Target, subunit gamma of a bacterial 2-oxoacid:ferredoxin oxidoreductase: MENDLLKLIIAGSGGQGILFIGRLLAHAVMLTGKEVTWFPSYGAEIRGGTASCTVIISDEMVASPVIQKPDALIIMNKASLEKFENRLKTGGLLIMNQSLIKTAPQRSDIEVIAVKANDIAEEIGDSRVANVVMLGVLIGKTGMPDMDITLRALREIIPLEKQSMLTVNETALKRGIKEVDSKSQCS

Starting design, a 68-residue minibinder: MEEFLRIVREVFRENGMERFFEDVKFYNKRQLEKVYKMLKKEAKSEEDFRELIREFIEDIVKKQLAEN

The predicted pose of the binder on its target:
């Protein structure tokens, strides 16, 4: 039974825009007409600024946003890797920020895409978009949502006074997608 | 439905998550409506309904916060 197309946890530190890219993805999926849930996790137990959120994309409604075994993880820092790595399902996808995580994941039963997201954001000229690079990697790997729907979602969620950031966010998304293409060719 | 969402907001506030309530409501509207109907059908009184809402939402929120 395939009610769920993707169960995703995004995790990192405060200030890495974890909730923003989760919200962006949820909004884009909503525009496609699929069922989506989005649920943040940010409370007293988050010492040192760790934040996370869950996004569930499905053809059918789900009653709970709680994910026990995600299909995919986007992990922005070492603390989040340590916290969430073991929850990933066998055969699941780990997208990890190699700019900040110097250790290899301990699992050998998963697919790993290591991306130097902060380095890529610097090349783009805006260190603030490393989170969006990571989202681009997910989109490139999964093939959804479509880029033009994702860009529409971006326009709808960015405040009017910050619309000048649309171009840099679009560039970051495209660079993340490109990372998937170049890594599959290198294999 | 208004009372249901008010209680959901209260649980969010008690757990330091009130700033997220409007976004959660917006993106999960259909899921919340399904939960509302399920709990309304199960409830034996208005007071039981309020307790069921609180228990259900607290369980989700605390599991999400604890399973980071």
């Amino acid at each position: 039974m395939e009610n769920d197309l993707l169960k995703l946890i995004i995790a990192g530190s405060g200030g890495q825009g974890i909730l923003f890219i989760g919200r962006l993805l949820a909004h884009a999926v909503m525009l496609t007409g699929k069922e989506v849930t989005w649920f943040p996790s940010y409370g007293a137990e988050i010492r040192g600024g760790t934040a996370s959120c869950t996004v569930i994309i499905s053809d059918e409604m789900v009653a709970s946003p709680v994910i026990q075994k995600p299909d995919a993880l986007i992990i922005m820092n070492k603390a989040s890797l340590e916290k969430f790595e073991n929850r990933l399902k066998t055969g699941g996808l780990l997208i990890m920020n190699q700019s900040l995580i110097k250790t290899a994941p301990q699992r050998s039963d998963i697919e790993v895409i290591a991306v130097k997201a902060n380095d890529i954001a610097e090349e783009i000229g805006d260190s603030r978009v490393a989170n969006v690079v990571m989202l681009g990697v997910l989109i490139g790997k999964t093939g959804m949502p479509d880029m033009d729907i994702t860009l529409r979602a971006l326009r709808e969620i960015i405040p009017l006074e910050k619309q000048s950031m649309l171009t840099v966010n679009e560039t970051a998304l495209k660079r993340g997608i490109k990372e998937v293409d170049s890594k599959s060719q290198c294999s | 439905m208004e009372e249901f969402l008010r209680i959901v907001r209260e649980v969010f506030r008690e757990n330091g998550m009130e700033r997220f309530f409007e976004d959660v409501k917006f993106y999960n509207k259909r899921q919340l409506e399904k939960v509302y109907k399920m709990l309304k059908k199960e409830a034996k009184s208005e007071e039981d309904f309020r307790e069921l809402i609180r228990e259900f939402i607290e369980d989700i929120v605390k599991k999400q916060l604890a399973e980071n």

The site centres on a target strand running from Glu35 to Tyr42, which presents the nonpolar Trp38, Phe39 and Pro40. Around it lie a target helix bearing Arg23, His27 and Met30, a loop from Met61 to Ile67, and a helical stretch with Phe84 and Arg87. The binder meets this surface mainly through its second and third helices. All structures and binding outcomes here come from computation, and none has been measured. Each design is compared with the current lead, which at first is the starting design.

The binder is changed by Asp23Glu, in its second helix, and the predicted result is no net effect on binding. Aspartate forms a salt bridge with target Arg23 and rests against target Trp38. Glutamate does the same and adds some packing on the arginine, but its extra length appears to bring no advantage. Asp23 stays.

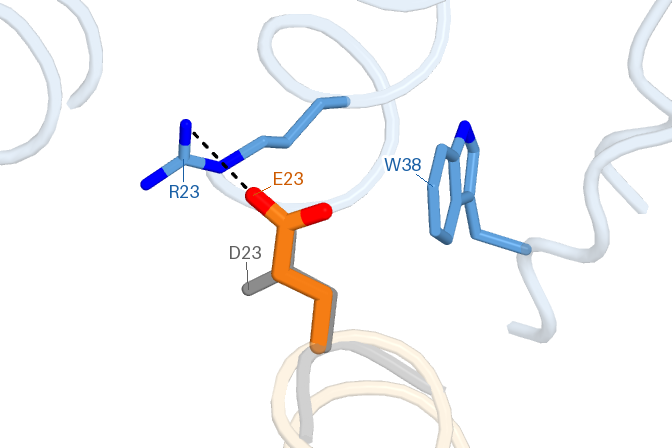
Binder Asp23Glu, with the old side chain in gray, the new one in orange, and target Arg23 and Trp38 in blue. Dashes in these pictures mark polar contacts in a single prediction; the text counts only contacts that most of the models share.

The Leu65Val variant, altered in the third helix, is expected to bind on par with the current lead. Leucine only grazes target Ser41 and Tyr42, and the shorter valine just brushes target Gly43. A position so far out on the rim probably has little to lose from a smaller side chain. The substitution is not kept.

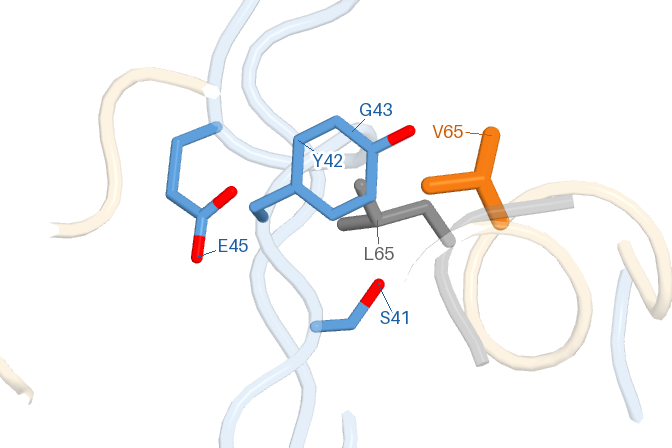
Binder Leu65Val beside target Ser41, Tyr42, Gly43 and Glu45.

Phe12Pro, in the binder's first helix: a large predicted impairment of binding. Phenylalanine lies against target Phe39, while the proline variant cannot be placed reliably on the target, so its contacts are unknown. Proline removes the aromatic ring and also lacks the backbone NH that a helix uses for hydrogen bonding. The damage may therefore involve both the interface and the binder's fold. Phe12 stays.

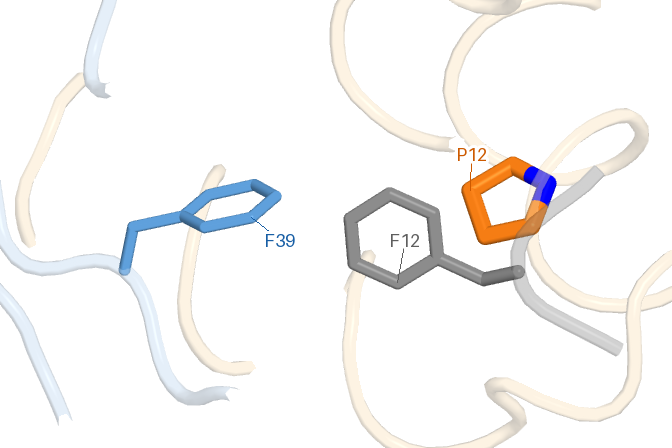
Binder Phe12Pro with target Phe39.

With Phe26Asp, in the second helix, the binder is predicted to hold the target less firmly. The phenylalanine ring covers target Met30, a favorable pairing of aromatic and sulfur-containing side chains. No dependable bound arrangement emerges for the variant. A short, charged aspartate is presumably a poor partner for that nonpolar patch, and the current lead keeps Phe26.

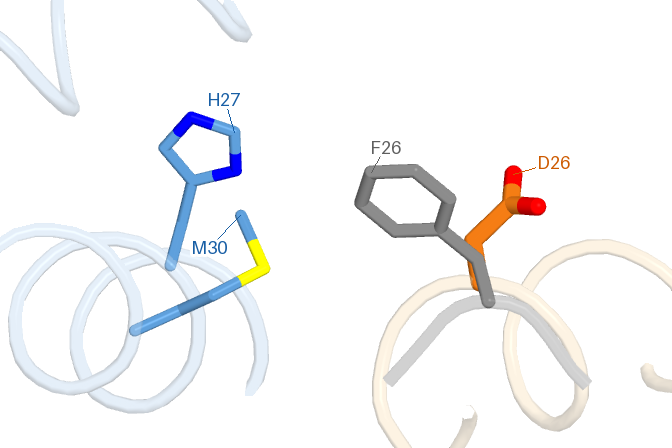
Binder Phe26Asp near target His27 and Met30.

The modelled interaction made by the Leu65Arg variant keeps the strength of the current lead. Like leucine, arginine only skims target Ser41 and Tyr42, and it reaches target Glu45 too lightly to show a salt bridge. Elsewhere, binder Asn68 gains packing on target Ser41 and Phe84, binder Met17 leaves target Pro40, and the backbone of binder Gln64 loses its hydrogen bond to target Ser41. These shifts may offset one another. As with valine, the position looks tolerant, and Leu65 remains.

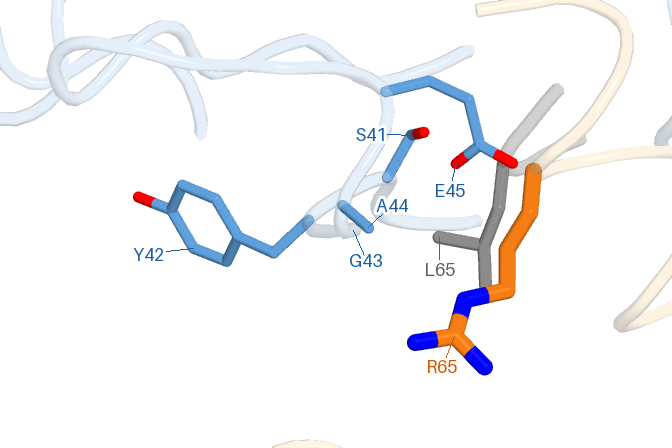
Binder Leu65Arg alongside target Ser41 through Glu45.

The binder is changed by Asp23Phe, and what follows for predicted binding is no net change. The salt bridge to target Arg23 disappears, and the ring instead lies against that arginine and target Trp38. Aromatic packing may make up for the lost charge pair. Since aspartate, glutamate and phenylalanine all fare alike, a negative charge does not seem essential here. Asp23 is retained.

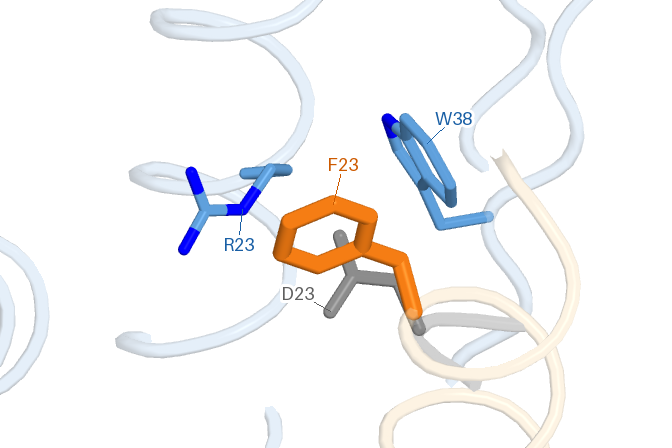
Binder Asp23Phe with target Arg23 and Trp38.

The Gln64Met variant, altered in the third helix, is expected to bind about as well as the current lead. Glutamine sits against target Phe39 and Ser41. Methionine keeps the Phe39 contact and trades the Ser41 packing for target Thr54 and Val66, while binder Asn68 settles against that serine. The hydrogen bond from position 64 to target Ser41 survives because it uses the binder's backbone. The exchange looks even, and Gln64 stays.

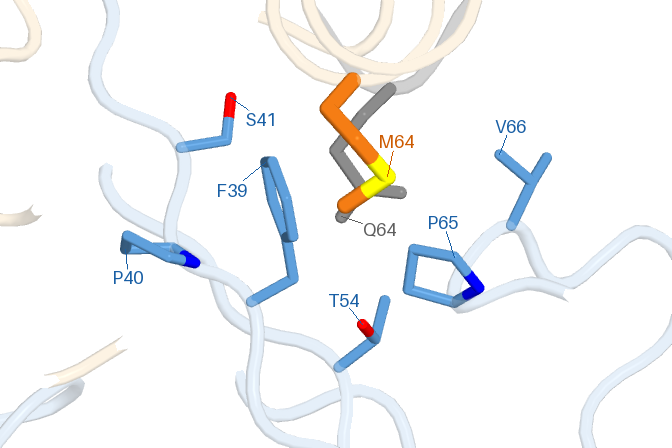
Binder Gln64Met among target Phe39, Ser41, Thr54 and Val66.

Asn68Lys, at the binder's C-terminus: a predicted wash for binding. Asparagine hydrogen-bonds to target Ser41 and Ser52, whereas lysine gives up those bonds and leans on target Tyr42. Polar contacts at a chain end compete with water and are often worth little, which could explain why they are so easily traded. The current lead is unchanged.

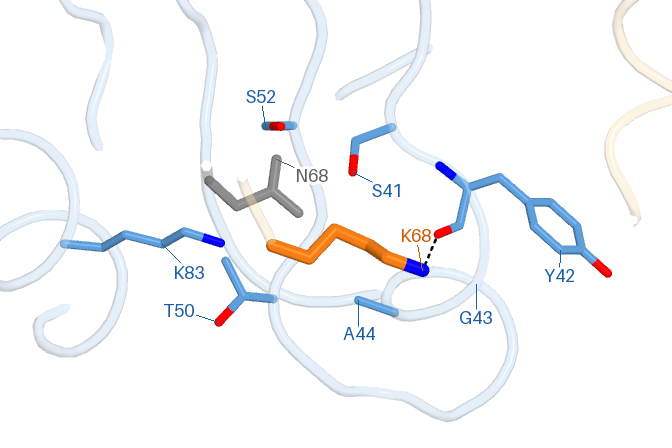
Binder Asn68Lys near target Ser41, Tyr42 and Ser52.

With Glu67Leu, at the end of the third helix, the binder is computed to hold the target more firmly. Glutamate engages target Arg87 through a salt bridge and a hydrogen bond from the binder's backbone. Leucine replaces these with packing against target Phe84 and Arg87, and binder Gln64 gains a hydrogen bond to target Thr54. Covering the aromatic ring and part of the arginine is plausibly worth more than the charge pair, and the new hydrogen bond may help. Glu67Leu is carried forward, and this design becomes the current lead.

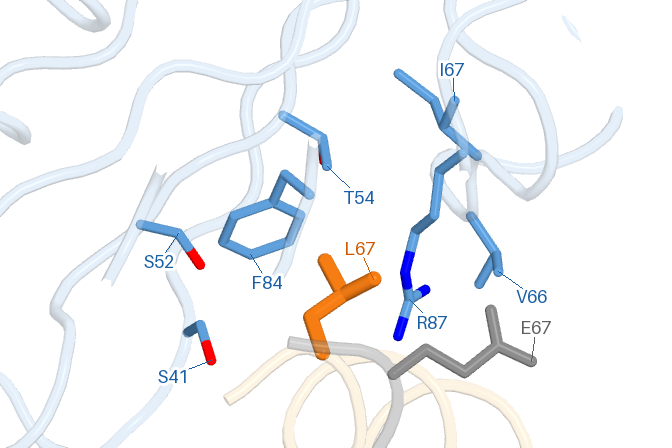
Binder Glu67Leu among target residues including Thr54, Phe84 and Arg87.

The modelled interaction made by the Val24Phe variant loses strength against the current lead. From the second helix, valine fits against target Trp38, Phe39 and Pro40 at the centre of the site. Phenylalanine touches only Phe39. The ring is probably too bulky for the space valine fills, so a larger hydrophobic side chain ends up engaging less of the strand. Val24 stays.

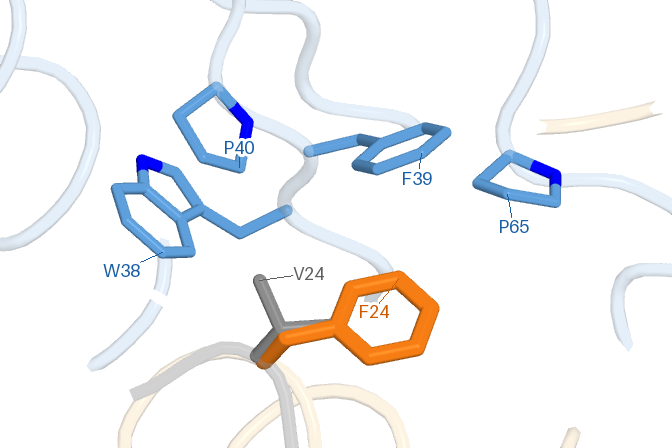
Binder Val24Phe with target Trp38, Phe39, Pro40 and Pro65.

The binder is changed by Arg19His, early in the second helix, with no net effect on predicted binding. Arginine forms a salt bridge with target Glu45, while the shorter, mostly neutral histidine makes no lasting contact with the target. That charge pair apparently contributes little, as is common for salt bridges open to solvent. The substitution is set aside.

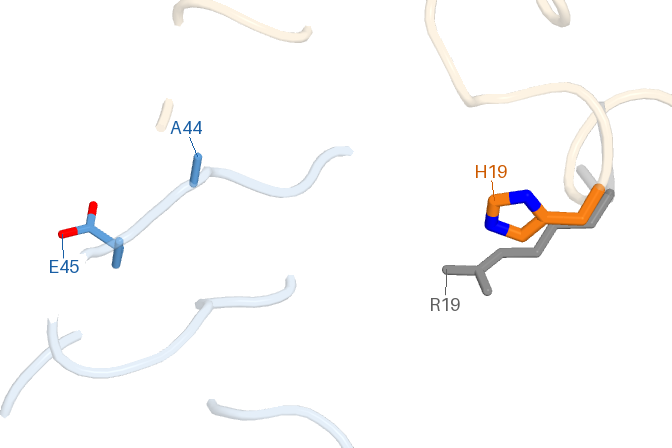
Binder Arg19His near target Ala44 and Glu45.

The Gln64Ile variant is expected to show binding level with the current lead. Here glutamine contacts target Phe39, Pro40 and Ser41, and hydrogen-bonds to target Thr54, to the backbone of Phe39 and, through its own backbone, to Ser41. Isoleucine loses those bonds and nestles against target Phe39, Pro65 and Val66. Meanwhile, contact with target Phe84 passes from binder Leu67 to binder Asn68. Nonpolar packing seems to balance the lost polar contacts, and Gln64 is retained.

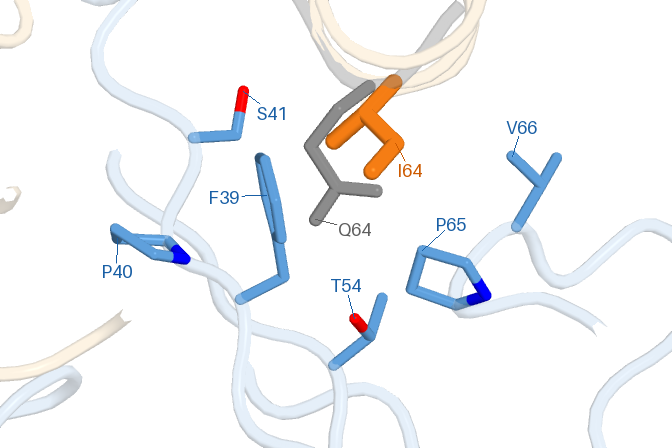
Binder Gln64Ile among target Phe39, Ser41, Thr54, Pro65 and Val66.

Phe56Lys, in the binder's third helix: a predicted improvement in binding. Neither side chain makes a sustained contact with the target, and the only gain at the interface is that binder Gln31 now meets target Pro65. The contacts do not readily explain the result. An indirect effect on how the binder's helices sit together is possible but unproven. Phe56Lys joins Glu67Leu in the current lead.

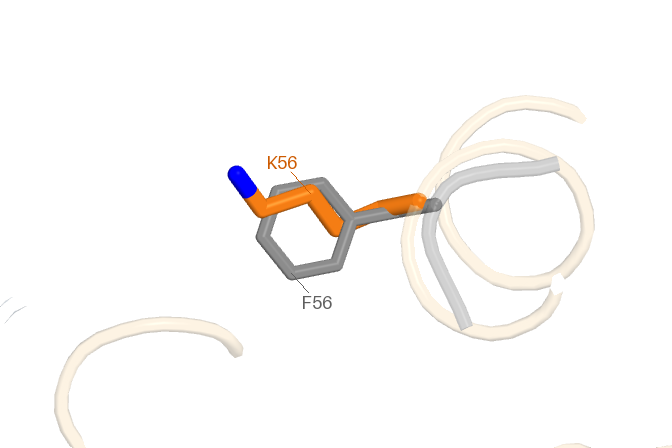
Binder Phe56Lys, with no target residue near enough to be drawn.

With Gln64Ile, now made in the design containing Lys56, the binder is predicted to hold the target about as firmly as the current lead does. Isoleucine again exchanges the hydrogen bonds of glutamine for a nonpolar seat on target Phe39, Pro65 and Val66. Binder Leu65 gains contact with target Ser41, while binder Asn68 releases that serine's backbone, touches target Phe84 and hydrogen-bonds to target Arg87. Binder Gln31 and Ile60 lose their packing on target Pro65 and Phe39, respectively. This region seems able to adopt different arrangements of similar worth, and Gln64 stays.

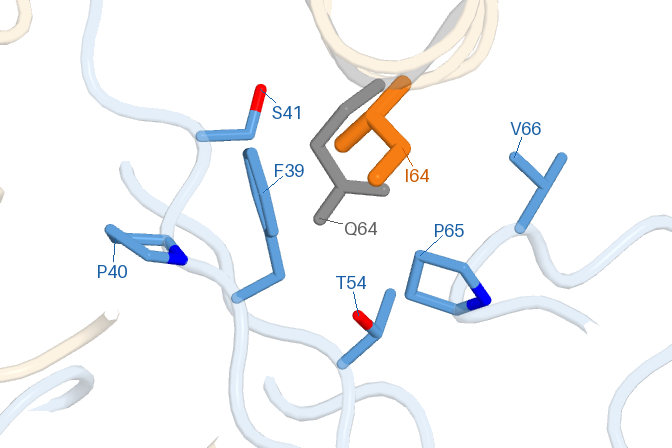
Binder Gln64Ile with target Phe39, Pro40, Ser41, Thr54, Pro65 and Val66.

The modelled interaction made by the Gln31Met variant gains a great deal of strength over the current lead. From the second helix, glutamine lies along target Ala63, Ser64 and Pro65 and hydrogen-bonds to the backbone of Ala63. Methionine gives up the bond, keeps the packing and extends it to target Thr37 and Val62. Binder Lys34 also gains contact with target Ala63, while binder Arg30 leaves target Met61. A flexible, nonpolar side chain likely fills the space between the target's strand and loop without the cost of stripping water from an amide. Gln31Met is carried into the current lead.

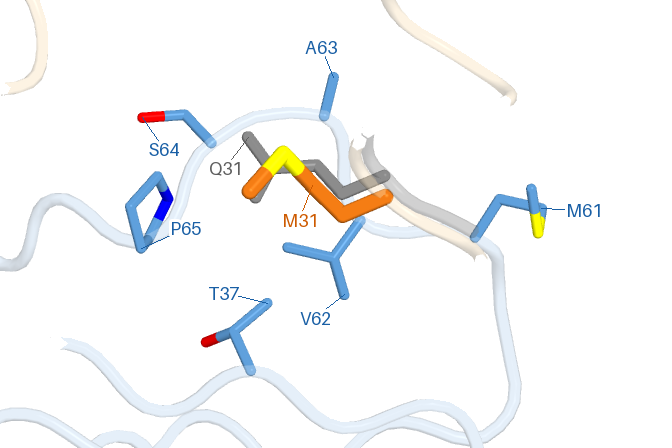
Binder Gln31Met with target Thr37 and Met61 through Pro65.

The binder is changed by Leu67Met, and predicted binding stays about the same. In the current lead, leucine rests on target Phe84. Methionine keeps that contact and also reaches target Thr54 and Arg87. Either nonpolar side chain appears to cover the patch adequately, with no evident benefit from the longer reach. Leu67 stays.

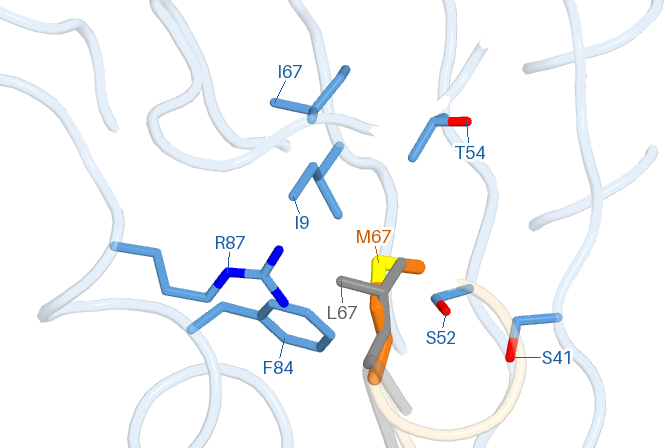
Binder Leu67Met among target residues including Thr54, Phe84 and Arg87.

The best design overall combines Gln31Met, Phe56Lys and Glu67Leu. It is predicted to bind far better than the starting design, and its interface is modelled with confidence.

Final sequence: MEEFLRIVREVFRENGMERFFEDVKFYNKRMLEKVYKMLKKEAKSEEDFRELIREKIEDIVKKQLALN

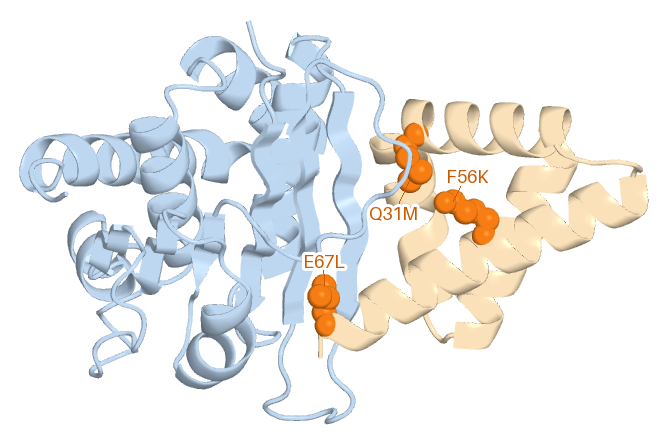
The whole final complex, with the target in pale blue, the binder in pale orange, and the side chains that differ from the start as orange spheres.

Against this target, the predictions favor a broad, closely fitted nonpolar face. Binder Phe12, Met17, Phe20, Val24 and Ile60 gather around target Trp38, Phe39 and Pro40, while binder Phe26 and Tyr27 cover the target helix at His27 and Met30. Binder Asn28 hydrogen-bonds to the backbone of target Trp38, and binder Arg30 pairs with target Glu35. Of these binder positions only 12, 24 and 26 are tested by substitution, so the roles of the others rest on their modelled contacts.

Beyond that core, the predictions favor methionine at binder position 31, between target Thr37 and the neighboring loop, and leucine or methionine at binder position 67, against target Phe84. They also prefer lysine to phenylalanine at binder position 56, for reasons that remain unclear. Binder position 64 accepts glutamine, methionine or isoleucine, each of which reaches target Phe39, and binder positions 19, 23, 65 and 68 tolerate the alternatives tried, even where a salt bridge or hydrogen bond is lost. The substitutions to avoid, by these predictions, are those that disturb the binder's nonpolar face: a helix-breaking proline at 12, a short charged side chain in place of the ring at 26, and a bulky aromatic in place of the compact valine at 24.